# Mutating a minibinder against a cyanobacterial NTF2 family protein

The target is a nuclear transport factor 2 family protein from Cyanophyceae.

Target sequence: MVPKDMLEHTTVSIEGVDNATVIRYMDDMNANDFDALIELFAPDGAMHPPFQKPIVGKEAILQFLQEDCKNLKVVPESGVEEPAEEGFEQFRVKGKVYSPWLNAWVNVAWRFSLNLEGKISLVAIEVIASPKELLKFVS

Starting binder sequence: SEEEKEREIRRIIEKFKEMFEKHPPKPSMIIFAEEVFKMLAREVFGASDEEVERFLEEFRRAIREGIEEHRRRARQ

The predicted pose of the binder on its target:
């Protein structure tokens, strides 16, 4: 019998990044399993959504996920490990996010900073779009 | 022309209003819509900072109207 997570989640494959925490972040987001997703964060970890201030702490992040991230689809495509302070790992991942609210795919980049325990200290999300590209979403 | 610029900016406002009529409001989408609107007004249509602030008042009113219309439809 195939485990439920394998049936409901397609494990993402990211060219250039095989870090388990990064992969699980994407899989849990796609499954809307925010209880599992929040356990990937350090206790004082932060999520930095586009255009907003960072959201600090697991309780605040969980609330944001539940209110704003339901039914998003994330398709990470490729990434690289970046230089990081001693004791940390850093990855930059590029891909797409589908927003049901926008009814559109948006190009994005994620930057993950992981501590020694492999927990997320920071994940920052950047929209990769020119003003002309953004105009297309509302034309 | 100045008239064409203002017409295009108001067209964008109307499109955002329609999006909020059609979908449940989310805090992140309100923030996203406002930041994208400001960027488009400045970068695509050349609006000054003062013009952007004036149009933001129209934008915010339109968004509130769109959200209220969505809620009216949901009650039916």
């Amino acid at each position: 019998m195939v485990p439920k997570d394998m049936l409901e989640h397609t494990t993402v494959s990211i060219e250039g990044v095989d870090n388990a925490t990064v992969i699980r972040y994407m899989d849990d987001m796609n499954a809307n399993d925010f209880d599992a997703l929040i356990e990937l964060f350090a206790p004082d970890g932060a999520m930095h959504p586009p255009f907003q201030k960072p959201i600090v702490g697991k309780e605040a992040i969980l609330q944001f996920l539940q209110e704003d991230c339901k039914n998003l689809k994330v398709v990470p495509e490729s990434g690289v490990e970046e230089p990081a302070e001693e004791g940390f790992e850093q990855f930059r991942v590029k891909g797409k996010v589908y927003s049901p609210w926008l009814n559109a795919w948006v190009n994005v980049a994620w930057r993950f900073s992981l501590n020694l325990e492999g927990k997320i200290s920071l994940v920052a999300i950047e929209v990769i779009a020119s003003p002309k590209e953004l105009l297309k979403f509302v034309s | 022309s100045e008239e064409e610029k203002e017409r295009e900016i108001r067209r964008i406002i109307e499109k955002f209003k329609e999006m909020f009529e059609k979908h449940p409001p989310k805090p992140s989408m309100i923030i996203f819509a406002e930041e994208v609107f400001k960027m488009l007004a400045r970068e695509v249509f050349g609006a000054s900072d003062e013009e952007v602030e004036r149009f933001l008042e129209e934008f915010r009113r339109a968004i509130r109207e769109g959200i209220e219309e969505h809620r009216r439809r949901a009650r039916q």

Every structure and outcome here is a computed prediction, and none has been checked by experiment.

## L40W

The L40W mutant is predicted to bind more loosely than the starting design. Leucine 40, on the binder's second helix, rests against P131, L134 and L135 of a target helix. Tryptophan keeps only L135, which suggests its broad ring fits this hydrophobic patch poorly.

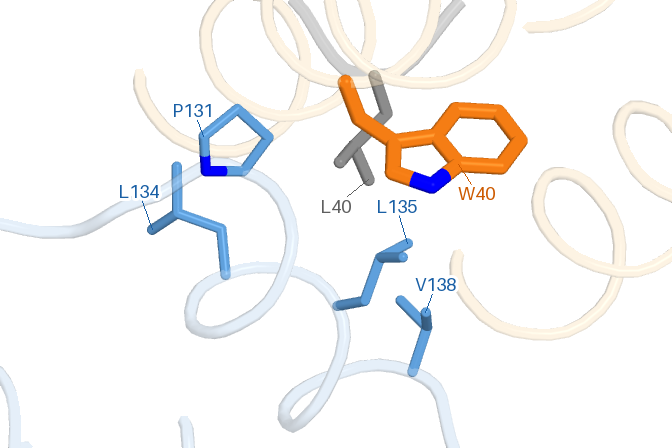
L40W beside target P131, L134, L135 and V138, with the old side chain gray, the new one orange and the target blue. Only one of the repeated predictions is pictured each time, with dashes for its possible hydrogen bonds; some don't hold up in repeat predictions, and the text doesn't count them.

## H23A/E35T

Against the starting design, H23A/E35T binds tighter in the model and becomes the best design so far. In a binder loop, H23 lay against target W101 and hydrogen-bonded to its backbone; alanine only grazes it. Binder M19 now makes a backbone hydrogen bond to W101 while P24 loses one, and binder K26 reaches target E67.

On the second helix, T35 keeps the contact with target F51 without glutamate's charge. Either mutation could be responsible, and both carry forward.

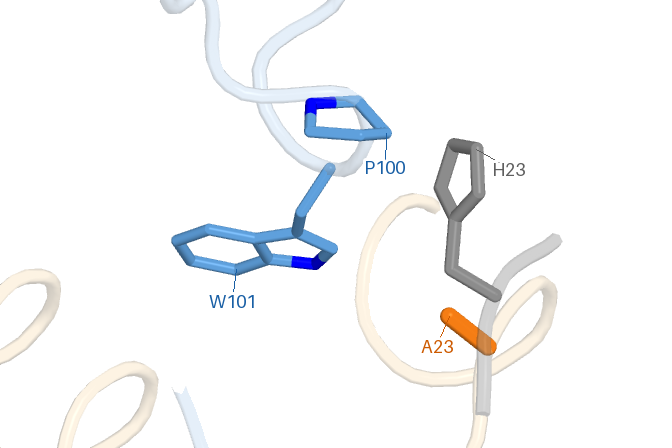
H23A beside target P100 and W101.

## K15Q/F20M

When K15Q/F20M is modeled, the complex is severely destabilized, with no reliable binding arrangement. Both positions lie on the binder's first helix, where K15 touched target V138 and F20 touched W101. Losing the aromatic ring is a plausible cause, but this pair cannot separate the two effects.

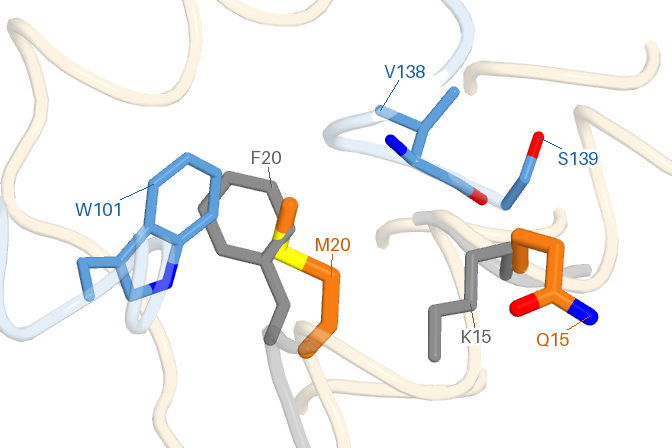
K15Q/F20M with target W101, V138 and S139.

## F32W

Swapped into the best design so far, F32W impairs predicted binding. Either ring at this second-helix position touches target F51, W101 and L102. With tryptophan, however, binder M19 loses L102 and its hydrogen bond to W101, and K26 packs less against target E67. The extra bulk may disturb how the neighbors sit.

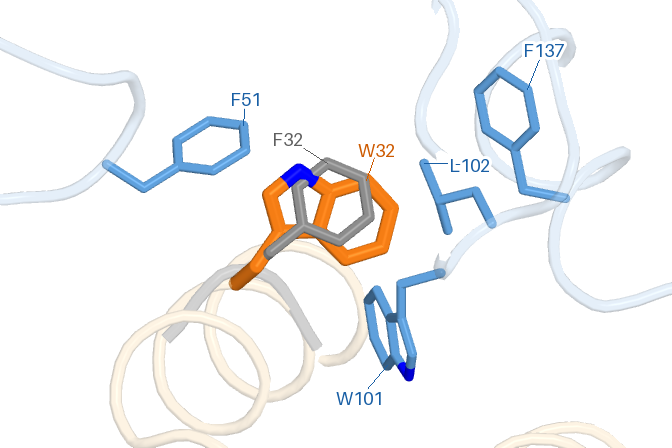
F32W among target F51, W101, L102 and F137.

## P27I

P27I appears neutral in the prediction. Neither proline nor isoleucine, at the start of the binder's second helix, makes a persistent contact with the target. Proline stays.

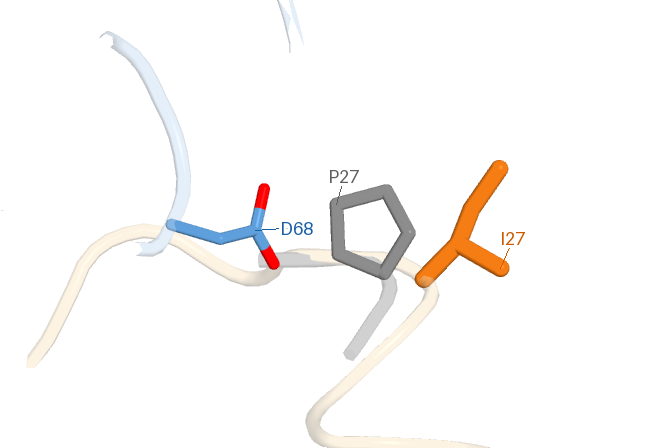
P27I near target D68.

## M19Q/I31M

The M19Q/I31M mutant is predicted to bind far more loosely. On the binder's first helix, glutamine still touches and hydrogen-bonds to target W101, but loses methionine's contact with L102. On the second, M31 only brushes target F51 and Q52, where isoleucine sat firmly. Both mutations give up nonpolar packing, and either may account for the loss.

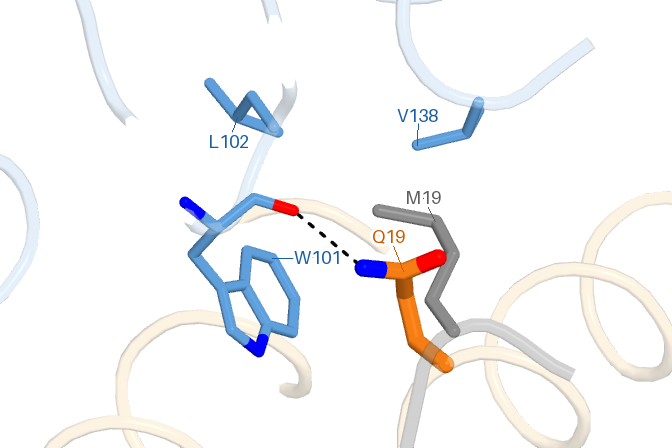
M19Q beside target W101, L102 and V138.

## K15R/I31L

Compared with the best design so far, K15R/I31L is expected to bind more weakly. Arginine keeps lysine's contact with target V138, but leucine, like methionine, makes little contact with target F51 and Q52. Binder F32 also loses target L102. Isoleucine's branching close to the backbone may suit position 31, though neither replacement is tested alone.

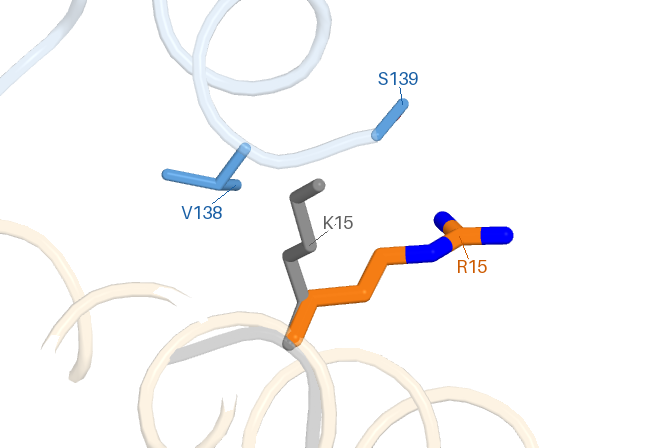
K15R beside target V138 and S139.

## K26E/V44A

Modeling K26E/V44A destabilizes the complex. In the binder loop, K26 lay along target E67 and D68 and hydrogen-bonded to the E67 backbone. Glutamate keeps only D68, placing like charges together. On the second helix, alanine loses valine's contact with target P131. Repulsion and lost packing are both reasonable explanations.

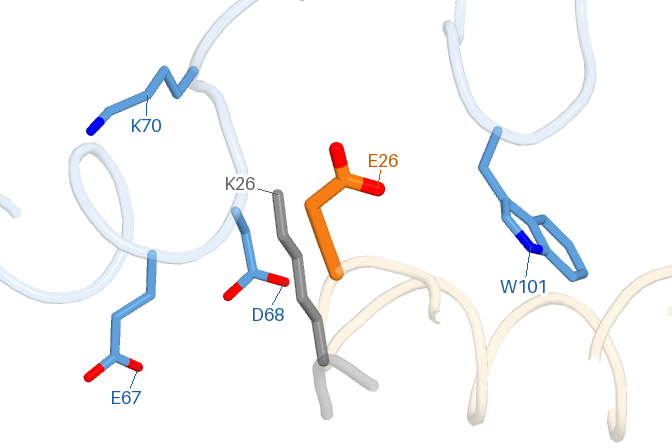
K26E with target E67, D68, K70 and W101.

## K15F/L40R

Introducing K15F/L40R badly impairs predicted binding, and the model finds no convincing complex. Phenylalanine replaces the lysine beside target V138, while arginine brings a charge to where leucine met target P131, L134 and L135. I suspect the arginine, but the pair does not isolate it.

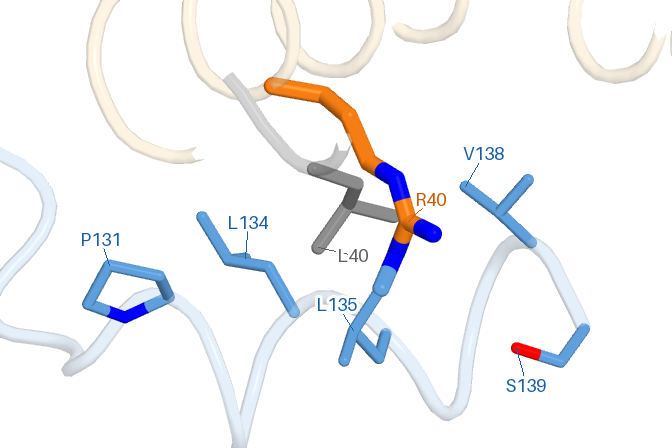
L40R with target P131, L134, L135, V138 and S139.

## R11Y/K26R

R11Y/K26R appears to compromise binding in the model. R11, on the binder's first helix, skimmed target L135, V138 and S139; tyrosine skims only S139. R26 trades lysine's hydrogen bond for salt bridges with target E67 and D68, which looks favorable. Meanwhile, binder M39 loses target P131 and F45 loses L135. Gaining salt bridges evidently does not guarantee a better design.

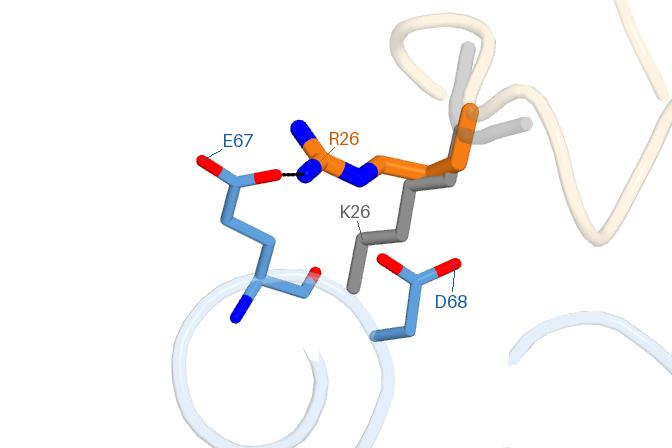
K26R beside target E67 and D68.

## S28V/L40F

The sequence containing S28V/L40F is predicted to bind much more loosely, without a dependable placement on the target. S28, early in the binder's second helix, hydrogen-bonded to target D68, and valine has no hydroxyl to offer. Phenylalanine puts another aromatic ring where leucine met target P131, L134 and L135. Either could be costly.

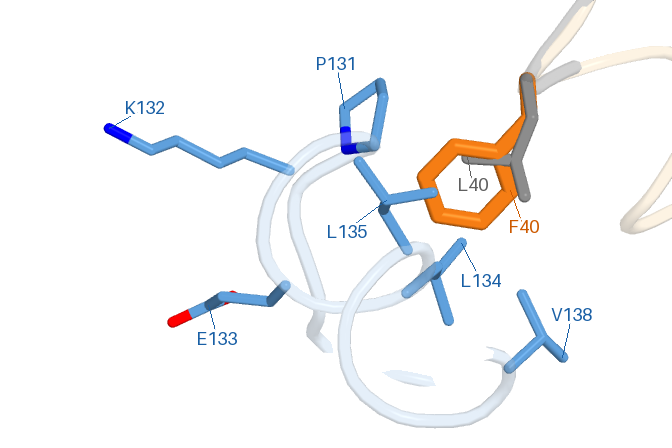
L40F laid onto the earlier design's pose, with target P131, K132, E133, L134, L135 and V138.

## L40D

L40D binds far more weakly than the best design so far in the prediction, again with no trustworthy complex. This time position 40 changes alone. A short, charged side chain probably cannot replace leucine's packing against target P131, L134 and L135, and would be costly to bury there.

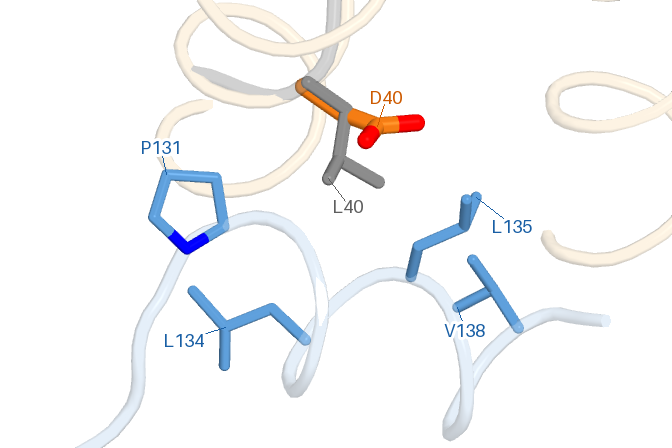
L40D laid onto the earlier design's pose, with target P131, L134, L135 and V138.

## F20M

With F20M modeled alone, the complex is strongly destabilized. Methionine hardly reaches target W101, binder M19 loses its hydrogen bond to that residue, and I31 comes off target F51 and Q52. The phenyl ring seems to help seat the wider interface. This mutation could by itself explain the K15Q/F20M result.

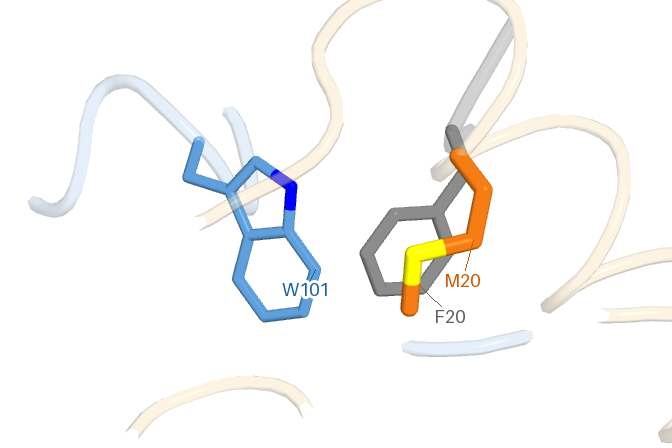
F20M beside target W101.

## I12L/K26H

Placed in the best design so far, I12L/K26H sharply impairs predicted binding. On the binder's first helix, leucine keeps target V138 but loses L135. H26 still touches and hydrogen-bonds to target E67 and D68, although histidine is usually uncharged. Binder M19 also loses target L102, and I31 loses F51. The blame cannot be assigned to one mutation.

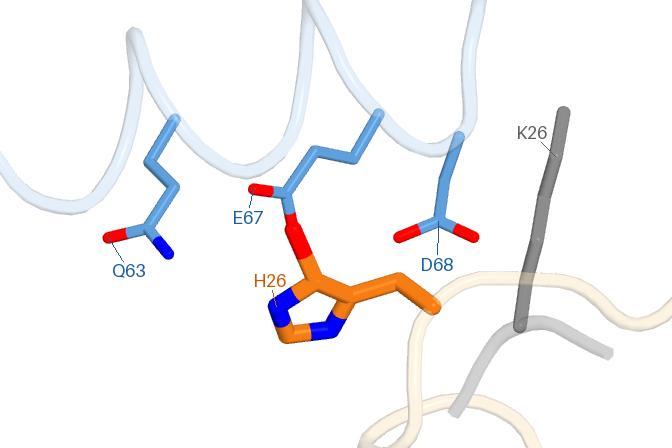
K26H with target Q63, E67 and D68.

## K26R/L40I

K26R/L40I appears to boost binding in the model and becomes the best design so far. R26 lies along target E67 and D68, forming a salt bridge with D68. I40 gives up target P131 but keeps L134 and L135, and binder V44 gains target K132.

Binder M39 and F45 lose the same contacts as in R11Y/K26R, so those losses alone do not explain that mutant's decline. Because K26R occurs in both pairs, its partner seems to matter, and neither mutation here earns sole credit.

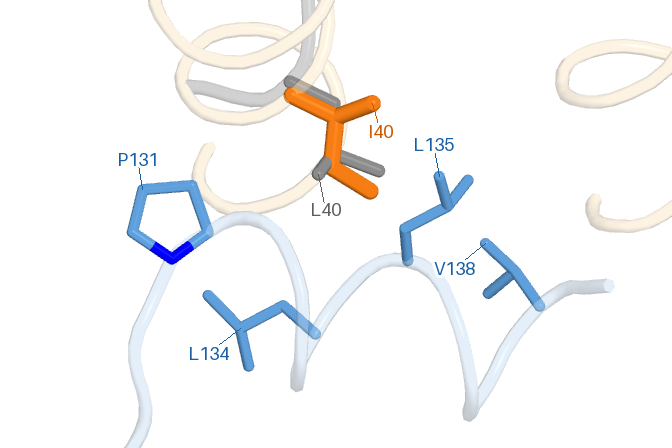
L40I beside target P131, L134, L135 and V138.

## I12V/F55L

The I12V/F55L mutant is predicted to bind about as tightly as the best design so far. Valine only brushes target L135 and V138, whereas isoleucine rested on L135. Position 55, on the binder's third helix, has no lasting target contact with either side chain. Neither mutation is kept.

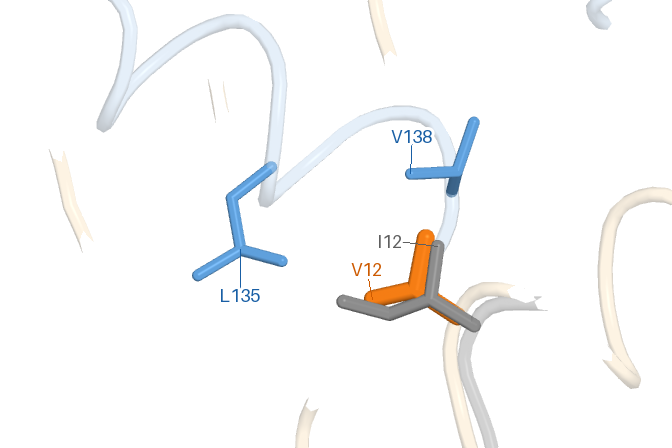
I12V beside target L135 and V138.

## M39I

Against the best design so far, M39I is predicted to bind tighter, and it carries forward. Methionine on the binder's second helix touched only target L134; isoleucine reaches both L134 and P131. The compact, branched side chain probably helps by restoring the P131 contact that position 39 had lost.

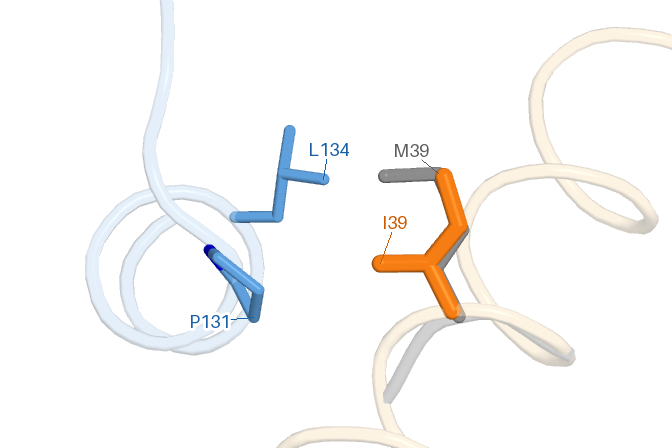
M39I beside target P131 and L134.

## F16R

When F16R is modeled, the complex is greatly destabilized. F16, on the binder's first helix, packed against target V138. Arginine only grazes F137 and V138, and binder K15 loses V138 too, although I40 gains it. A flexible, charged side chain seems a poor substitute for a ring on this nonpolar surface.

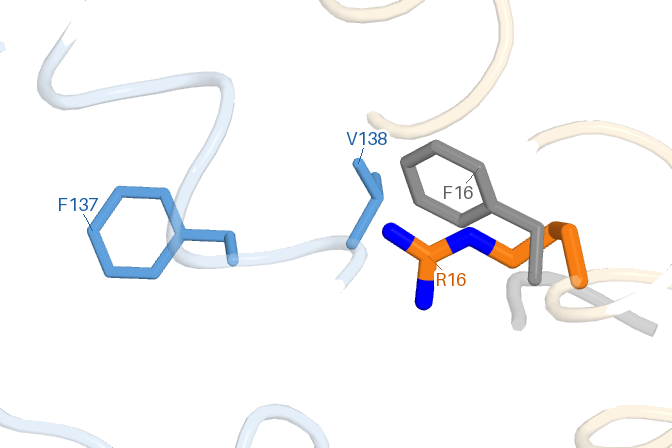
F16R beside target F137 and V138.

## The final design

The best design overall carries H23A/K26R/E35T/M39I/L40I. Its interface is modeled with confidence, and it is predicted to bind far better than the start.

Final binder sequence: SEEEKEREIRRIIEKFKEMFEKAPPRPSMIIFAETVFKIIAREVFGASDEEVERFLEEFRRAIREGIEEHRRRARQ

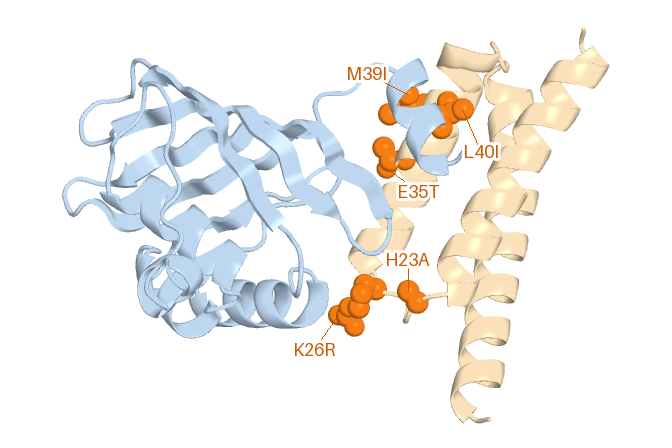
The whole final complex, with the target pale blue, the binder pale orange and side chains that differ from the start as orange spheres.

## What this target wants

The predictions favor nonpolar packing along the target helix bearing P131, L134, L135 and V138. Binder positions 39 and 40 do best with isoleucine, supported by I12, F16, V36, V44 and F45. Every mutant with a charged or aromatic residue at 40 fares worse, as does arginine at 16.

At the target's W101/L102 and F51/Q52 loops, the models favor M19, F20, I31 and F32, with M29 and T35 adding contacts. Phenylalanine outperforms methionine at 20 and tryptophan at 32, so shape appears to matter as well as hydrophobicity. Alanine at 23 is favored together with T35.

Target E67 and D68 provide the main polar site. Here the predictions favor a long, positive side chain at binder position 26, arginine in the final design, and serine's hydroxyl at 28, though neither position is tested alone. Overall, they favor well-fitted, medium-sized hydrophobic side chains and the existing phenylalanines, with no added bulk or charge in the nonpolar center.